Biochemist: The target is a YdhG-like domain-containing protein from Cytophagales: MATNKTTETNQSVTDFINAVADETKRIDSFRIVELMQIQTGFEPKMWGASIVGFGSYHYKYDSGREGNAPLVGFSPRANALTLYLGTFERKDELLQKLGKHKIGKGCVYIKNLRDVDADVLKEMVTLSVKRSL

The starting minibinder is: QKPPYLSKEEIGHIMFDLRVYMFDIVDELIKASGGSLSDDEVDALYELVEKIMDKYYEILKKYYKKEQ

Modelled complex:
């Protein structure tokens, strides 16, 4: 695994989100951009073809695997909004308070933003970034 | 001498990158279907990715971590 596919690009975040066909998902995506930008202080950037990411960090392991990743981000997918949140001590507690969601491997799936508590999501984003910094 | 020990964090980055790539492929398959797939069929494609990633995780963990 010498090359990661998910790298920061110069593709427009606004153009990407405007191409999302489902109106509710498109509106929720712009709201998540605002939420993550405010909580992180980073401008949104595209990562790969489909991730809107905030911040960046470099990693390098003794195995030789090396790359960059966003501190937090999300991706509008056909069946869900996929949230890429880091790991932090209180994550399980906050997930229980978040509202309707499903857990994936290294991500959290929500159907739409009205199903979740915005203040809980904001706190999860803040804690994810502070842990990474 | 011994192969390097994979940390939880390194495994996490490997899984993240591969999952994103697999989901992007599924999105292209959905587009190629011209909107003909049902919600259940779309969900099944994403669930297939999760099953592949679960199997890959168990393989990767077995070869790169000490036995518990």
């Amino acid at each position: 695994m010498a090359t990661n596919k998910t790298t920061e690009t110069n593709q427009s975040v606004t153009d990407f989100i405007n191409a999302v066909a489902d109106e509710t998902k498109r509106i929720d995506s712009f709201r998540i951009v605002e939420l993550m930008q405010i909580q992180t202080g980073f401008e949104p950037k595209m990562w790969g073809a489909s991730i809107v990411g905030f911040g960046s960090y470099h990693y390098k392991y003794d195995s030789g695997r090396e790359g960059n990743a966003p501190l937090v981000g999300f991706s509008p997918r056909a069946n869900a909004l996929t949230l890429y949140l880091g790991t932090f001590e209180r994550k399980d507690e906050l997930l229980q308070k978040l509202g309707k969601h499903k857990i994936g491997k290294g991500c959290v799936y929500i159907k739409n933003l009205r199903d979740v508590d915005a203040d809980v999501l904001k706190e999860m984003v803040t804690l994810s970034v502070k842990r990474s910094l | 001498q011994k192969p390097p020990y994979l940390s939880k964090e390194e495994i996490g980055h490997i899984m993240f990158d591969l999952r994103v790539y697999m989901f992007d492929i599924v999105d292209e398959l959905i587009k190629a279907s011209g909107g003909s797939l049902s919600d259940d069929e779309v969900d099944a494609l994403y669930e297939l990715v999760e099953k592949i990633m679960d199997k890959y995780y168990e393989i990767l963990k077995k070869y790169y971590k000490k036995e518990q």

Structural biologist: All the structures and binding outcomes here are computed, and none has experimental support.

Biochemist: If Glu9 to Ser goes into the binder's first helix, is the complex more or less stable?

Structural biologist: More stable, by prediction. Glu9 only rests against the target's Tyr61. Serine keeps that contact and adds hydrogen bonding to the tyrosine, including through the backbone. The smaller side chain probably lets the helix settle into a better geometry. Ser9 enters the baseline, our best design so far.

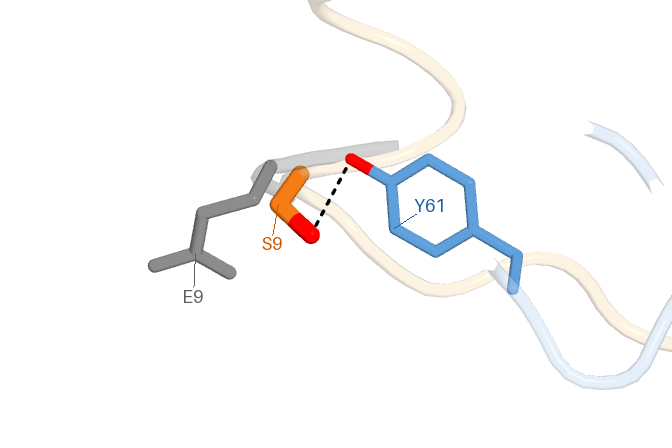
Binder Glu9 to Ser beside target Tyr61, with the old side chain gray, the new one orange and the target blue. Only one of the repeated predictions is pictured each time, with dashes for its possible hydrogen bonds; the description keeps to bonds found in a majority of the models.

Biochemist: Can Ser7 to Arg, Asp17 to Thr, Tyr21 to Phe and Tyr57 to Asn together be regarded as beneficial?

Structural biologist: No, they are predicted to be detrimental. Asp17 hydrogen-bonds to the target's Lys5 backbone and to Thr6, whereas threonine only grazes Asn4 and Lys5. Phe21 also gives up the contact with target Lys5, while binder positions 7 and 57 remain marginal. I suspect the lost aspartate bonds, though this candidate cannot isolate them.

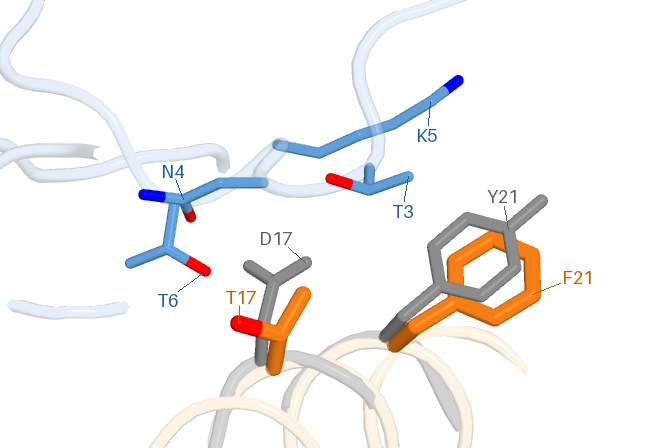
Binder Asp17 to Thr and Tyr21 to Phe near target Asn4, Lys5 and Thr6.

Biochemist: Does the Val20 to Thr candidate lose or gain affinity relative to the baseline?

Structural biologist: Neither, in the model. Valine lies against the target's Ile51 and Tyr84, and threonine keeps only Ile51. Their similar branched shapes may explain why the added polarity is tolerated. The baseline keeps valine.

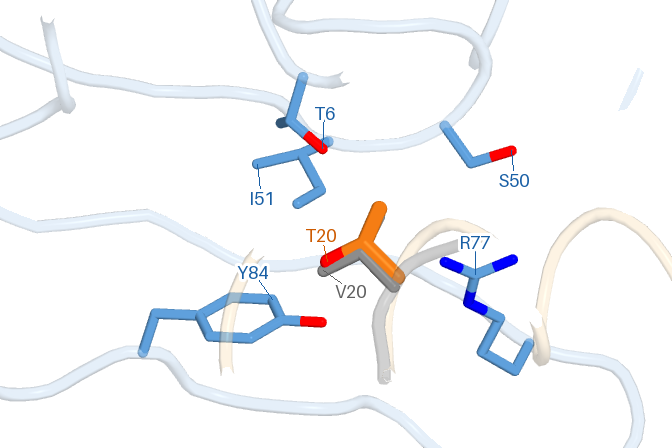
Binder Val20 to Thr with target Ile51, Tyr84 and neighboring residues.

Biochemist: Assuming a candidate with Tyr21 to Phe, Tyr46 to Phe, Tyr57 to His and Lys61 to Met is built, does it beat the baseline?

Structural biologist: Probably not; they are predicted to be even. On the binder's second helix, Phe46 lacks the hydroxyl that bonds to the target's Ala78 backbone, but its ring lies against Arg77 and Asn79. His57 reaches target Lys105, Phe21 leaves target Lys5, and binder position 61 stays out of contact. Gains and losses may cancel, and nothing carries forward.

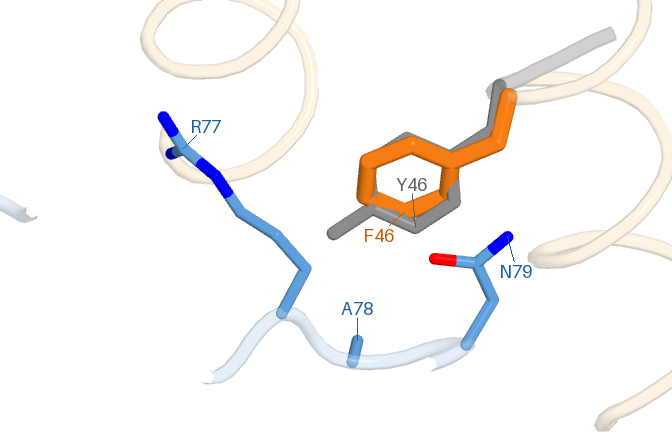
Binder Tyr46 to Phe beside target Arg77, Ala78 and Asn79.

Biochemist: Should I prioritize Glu10 to Tyr with Glu50 to Ile and Tyr57 to Lys?

Structural biologist: No, predicted binding falls sharply, and the binder has no reliable placement. In the baseline, Glu10 pairs with the target's Arg65 and hydrogen-bonds to Tyr61 and Ser63, while Glu50 bonds to Tyr109. Removing both carboxylates and adding a lysine plausibly suits this basic surface poorly.

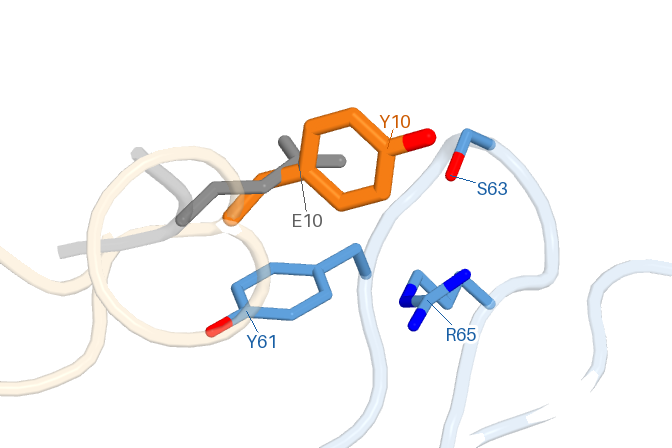
Binder Glu10 to Tyr near target Tyr61, Ser63 and Arg65.

Biochemist: With Arg19 to Lys, Asp27 to Leu and Glu50 to Asp, is the complex more or less stable?

Structural biologist: Much less stable, the prediction says, with no trustworthy arrangement to inspect. Leucine cannot reproduce Asp27's salt bridge to the target's Arg77. The other substitutions keep their charges but shorten their reach, which could endanger Arg19's bond to the target's Lys105 backbone and Glu50's to Tyr109. Any of them could be responsible.

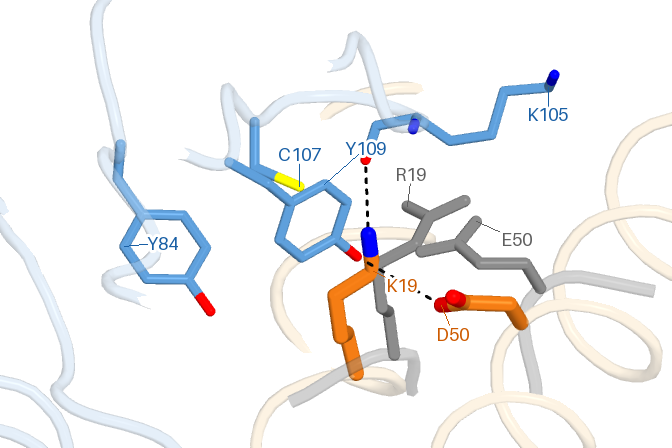
Binder Arg19 to Lys and Glu50 to Asp near target Tyr84, Lys105, Cys107 and Tyr109.

Biochemist: Is Glu10 to Phe with Asp24 to Val and Tyr57 to His beneficial for engaging the target?

Structural biologist: No, it is predicted to be severely detrimental, and the binding mode becomes uncertain. Asp24 normally bonds to the target's Ser50 and pairs with Arg77. Hydrophobic residues can replace neither those interactions nor Glu10's pairing with target Arg65. His57 appears in an earlier neutral candidate, so the lost acids are likelier causes.

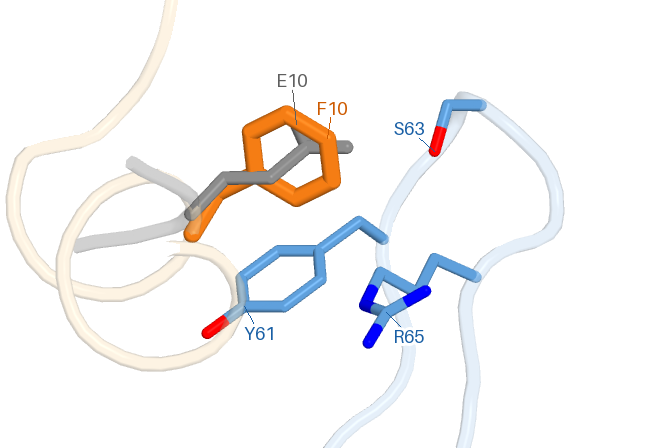
Binder Glu10 to Phe near target Tyr61, Ser63 and Arg65.

Biochemist: Does combining Ser9 to Trp, Asp17 to Asn, Val20 to Trp and Glu50 to Tyr lose or gain affinity?

Structural biologist: It loses a great deal of predicted affinity, and no convincing complex emerges. Tryptophans may crowd the target's Tyr61 and Ile51, where small side chains fit, and the acids that bond to target Thr6 and Tyr109 are both gone. I cannot separate crowding from charge here.

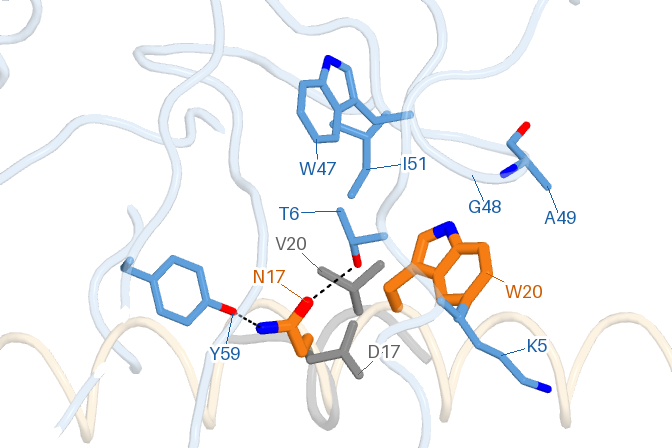
Binder Val20 to Trp and Asp17 to Asn near target Lys5, Thr6, Ile51 and their neighbors.

Biochemist: Suppose Asp17 to Ser is built alone. Does it beat the baseline?

Structural biologist: Probably not; it is predicted to fall short. Serine merely brushes the target's Asn4, and the hydrogen bonds to Lys5 and Thr6 disappear. Together with the threonine candidate, this suggests that a small hydroxyl cannot stand in for the carboxylate against that target loop.

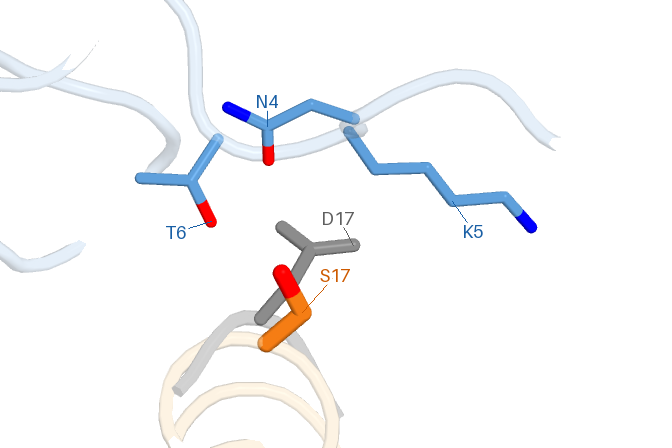
Binder Asp17 to Ser near target Asn4, Lys5 and Thr6.

Biochemist: Should I prioritize Arg19 to Gln, Val20 to Thr and Tyr46 to Phe together?

Structural biologist: Yes, predicted binding rises. Gln19 keeps the bond to the target's Lys105 backbone without putting a positive charge beside that lysine. Thr20 holds on to target Ile51, and Phe46 trades its backbone hydrogen bond for ring contact spanning target Arg77 to Asn79. Binder Met15 now meets target Lys105, and Asp24 pairs with target Lys5. Reduced repulsion is an attractive but unproven explanation. All three substitutions join the baseline.

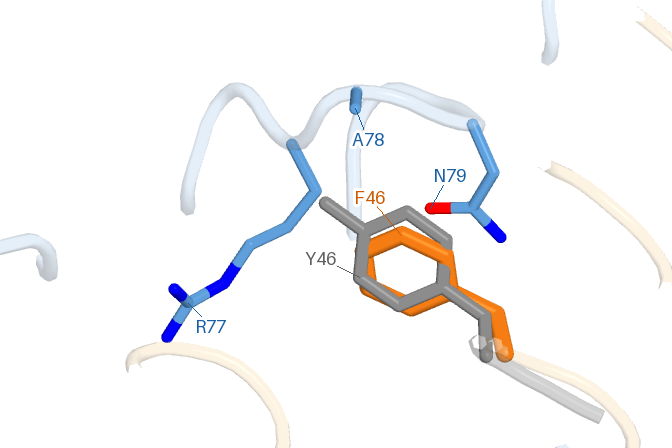
Binder Tyr46 to Phe beside target Arg77, Ala78 and Asn79.

Biochemist: If Ser7 to Ala, Ile30 to Val and Met53 to Glu go in, is the complex more or less stable?

Structural biologist: About equally stable, as modelled. Binder position 7 stays peripheral, and Val30 meets the target's Ala78 as isoleucine does. Glu53 lies against target Lys105, like methionine, without forming a salt bridge. Binder Glu47 and Glu50 lose some contacts nearby, at no evident net cost. The baseline stands.

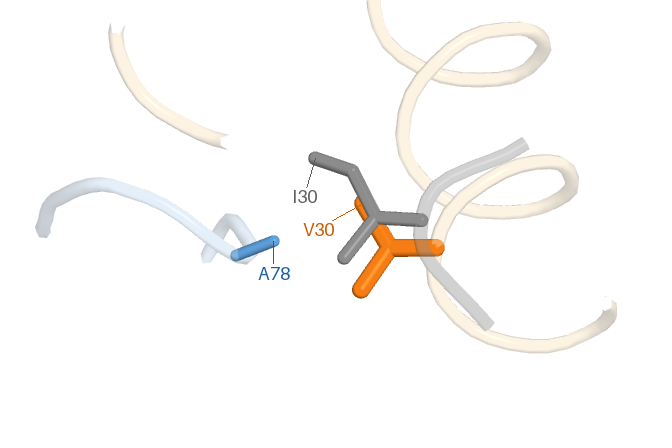
Binder Ile30 to Val beside target Ala78.

Biochemist: Can the binder's Tyr57 to Phe be regarded as beneficial?

Structural biologist: No, it is predicted to be inconsequential. Phenylalanine sits more firmly against the target's Lys105, while binder Asp24 loses its pairing with target Lys5. The hydroxyl seems dispensable, but the baseline retains it.

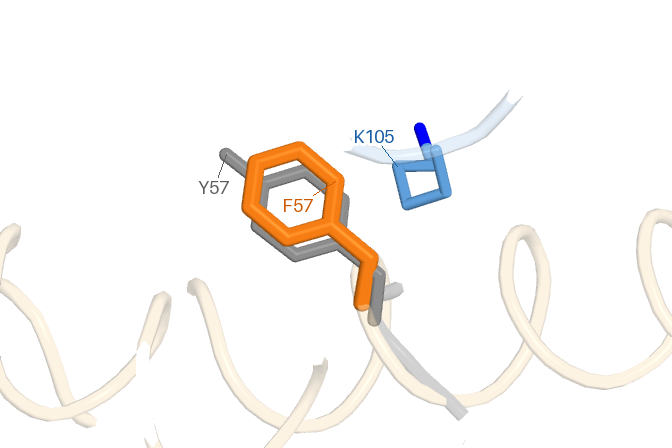
Binder Tyr57 to Phe beside target Lys105.

Biochemist: Does a candidate with Tyr21 to Leu, Asp24 to Glu and Val42 to Tyr lose or gain affinity?

Structural biologist: The predicted loss is large. Leu21 leaves the target's Lys5, and Glu24 pairs with that lysine but abandons Ser50 and Arg77. Tyr42 meets target Ala78 and Asn79 as valine does, yet binder Asp27 loses its hold on Arg77 and Ala78. The bulkier ring might disturb that patch, although it is not tested alone.

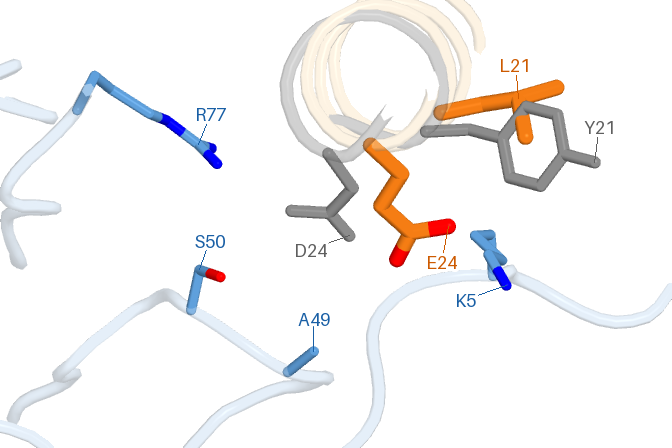
Binder Asp24 to Glu and Tyr21 to Leu near target Lys5, Ala49, Ser50 and Arg77.

Biochemist: Assuming only Asp24 to Glu is built, does it beat the baseline?

Structural biologist: Probably not; the prediction puts them level. Glutamate only skims the target's Ala49 and Arg77, giving up aspartate's salt bridges and its bond to Ser50. The contacts do not explain that tolerance. Still, this substitution alone cannot account for the previous loss. Asp24 stays.

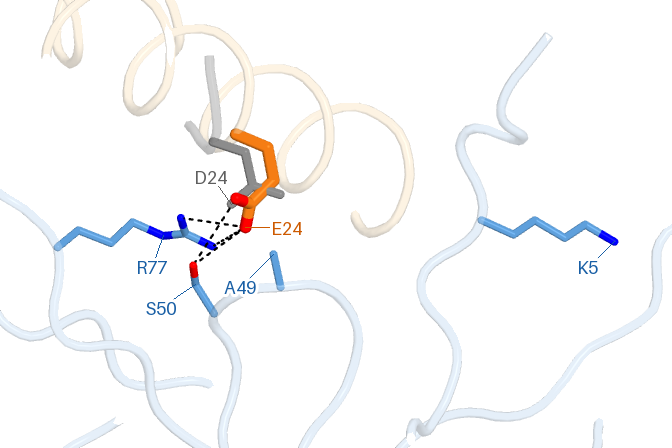
Binder Asp24 to Glu near target Lys5, Ala49, Ser50 and Arg77.

Biochemist: Should I prioritize Glu10 to Asn, Ile14 to Tyr, Phe23 to Tyr and Asp24 to Gln?

Structural biologist: No, expected binding drops steeply, with no dependable docking. The amides remove negative charges facing the target's Arg65 and Arg77. The tyrosines add bulk where Ile14 meets Arg65 and a hydroxyl where Phe23 meets Arg77 and Tyr109. Charge loss is again plausible, but so is poor fit.

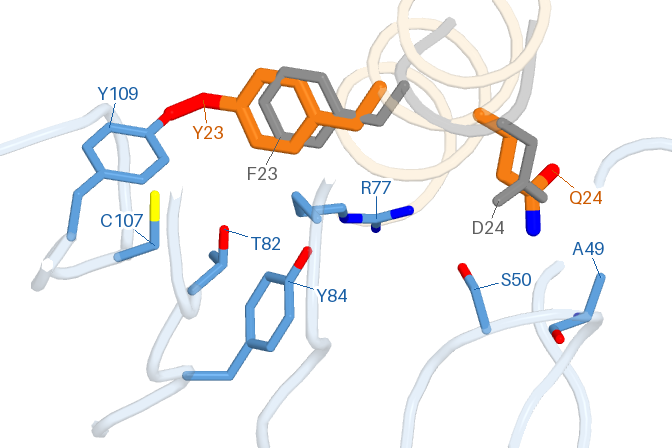
Binder Phe23 to Tyr and Asp24 to Gln near target Ser50, Arg77, Tyr109 and their neighbors.

Biochemist: With Lys2 to Asn, Tyr21 to Phe, Ile30 to Val and Lys62 to Gln, is the complex more or less stable?

Structural biologist: More stable, by prediction, though the contacts hardly show why. Binder positions 2 and 62 make no lasting contact before or after, Phe21 moves from the target's Lys5 to graze Asn4, and Val30 keeps Ala78. Target Arg65 switches its salt bridge from binder Glu10 to Asp17. Shedding two lysines may help against a basic surface. All four enter the baseline.

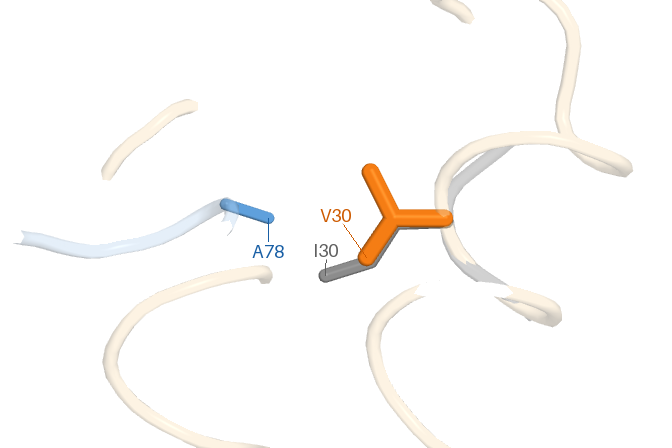
Binder Ile30 to Val beside target Ala78.

Biochemist: Are Ser7 to Val, His13 to Trp and Asp43 to Glu beneficial together?

Structural biologist: No, they are computed to be detrimental. His13 hydrogen-bonds to the target's Tyr57 and Tyr61. Tryptophan covers more surface, reaching Ala69, but loses the Tyr57 bond. Val7 remains marginal, and Glu43 pairs with target Lys102 as well as Lys111. However, the binder shifts, and Ser9 and Glu10 lose their bonds to target Tyr61. The large ring may be levering that end away.

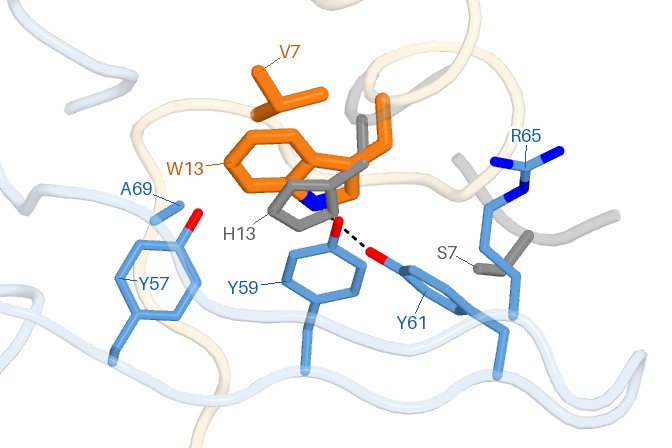
Binder His13 to Trp and Ser7 to Val near target Tyr57, Tyr59, Tyr61, Arg65 and Ala69.

Biochemist: Does His13 to Arg lose or gain affinity?

Structural biologist: Neither, as predicted. Arginine keeps the bond to the target's Tyr57 and lies along Tyr59 and Tyr61, although both it and binder Glu10 lack the former bonds to Tyr61. A flexible cation plausibly suits these aromatic rings, so added positive charge is not always costly. Histidine remains.

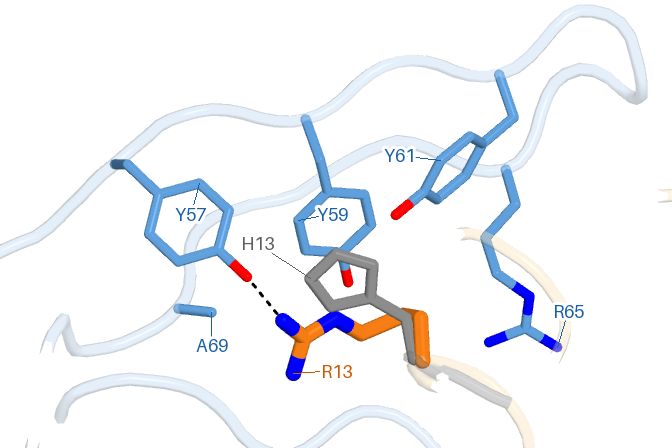
Binder His13 to Arg near target Tyr57, Tyr59, Tyr61, Arg65 and Ala69.

Biochemist: If Phe21 to Ile is built, does it beat the baseline?

Structural biologist: Probably not; they come out even in the model. Isoleucine makes firmer contact with the target's Asn4 than phenylalanine does, but this edge of the interface seems to contribute little. Phe21 stays.

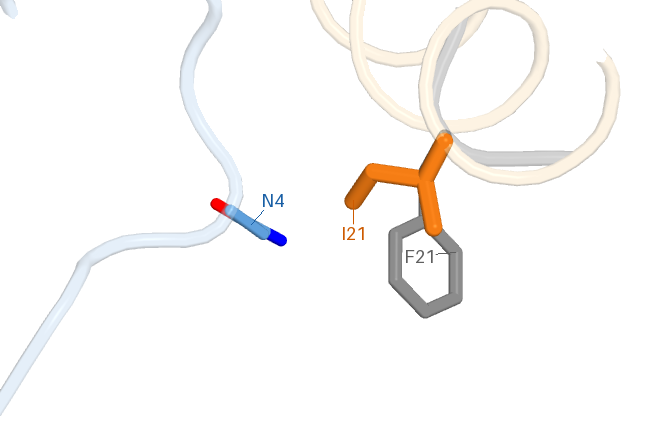
Binder Phe21 to Ile beside target Asn4.

Biochemist: Which design is best overall?

Structural biologist: The one carrying Lys2 to Asn, Glu9 to Ser, Arg19 to Gln, Val20 to Thr, Tyr21 to Phe, Ile30 to Val, Tyr46 to Phe and Lys62 to Gln. Its interface is confidently modelled, and it is predicted to bind far better than the start. Its sequence is: QNPPYLSKSEIGHIMFDLQTFMFDIVDELVKASGGSLSDDEVDALFELVEKIMDKYYEILKQYYKKEQ

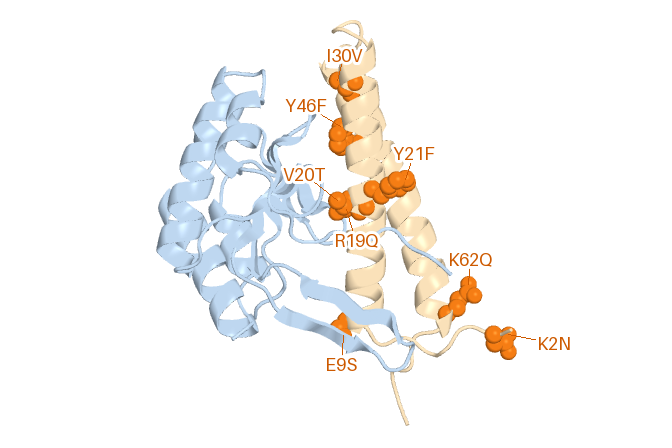
The final complex, with the target pale blue, the binder pale orange and side chains that differ from the start as orange spheres.

Biochemist: What does this target want from a binder?

Structural biologist: The predictions favor an acidic face with well-fitted hydrophobic residues. On the first helix, that means small Ser9 against the target's Tyr61, histidine or arginine at 13 among its tyrosines, and Asp17 bonding to its Thr6 loop. Binder Phe16 and a compact valine or threonine at 20 cover target Ile51, while Phe23 and Phe46 lie against target Arg77. Neutral Gln19 suffices for bonding to the target's Lys105 backbone.

The predictions also favor keeping binder Glu10, Asp27, Glu50 and an acid at 24, facing the target's Arg65, Arg77 and Tyr109, though their removal is only seen in combinations. Binder Asp43, Glu47 and Asp54 pair with target lysines, and positions 21, 30 and 57 allow some variation. They disfavor serine at 17 and combinations that strip several interface acids or put bulky rings at 9, 13, 20 or 42.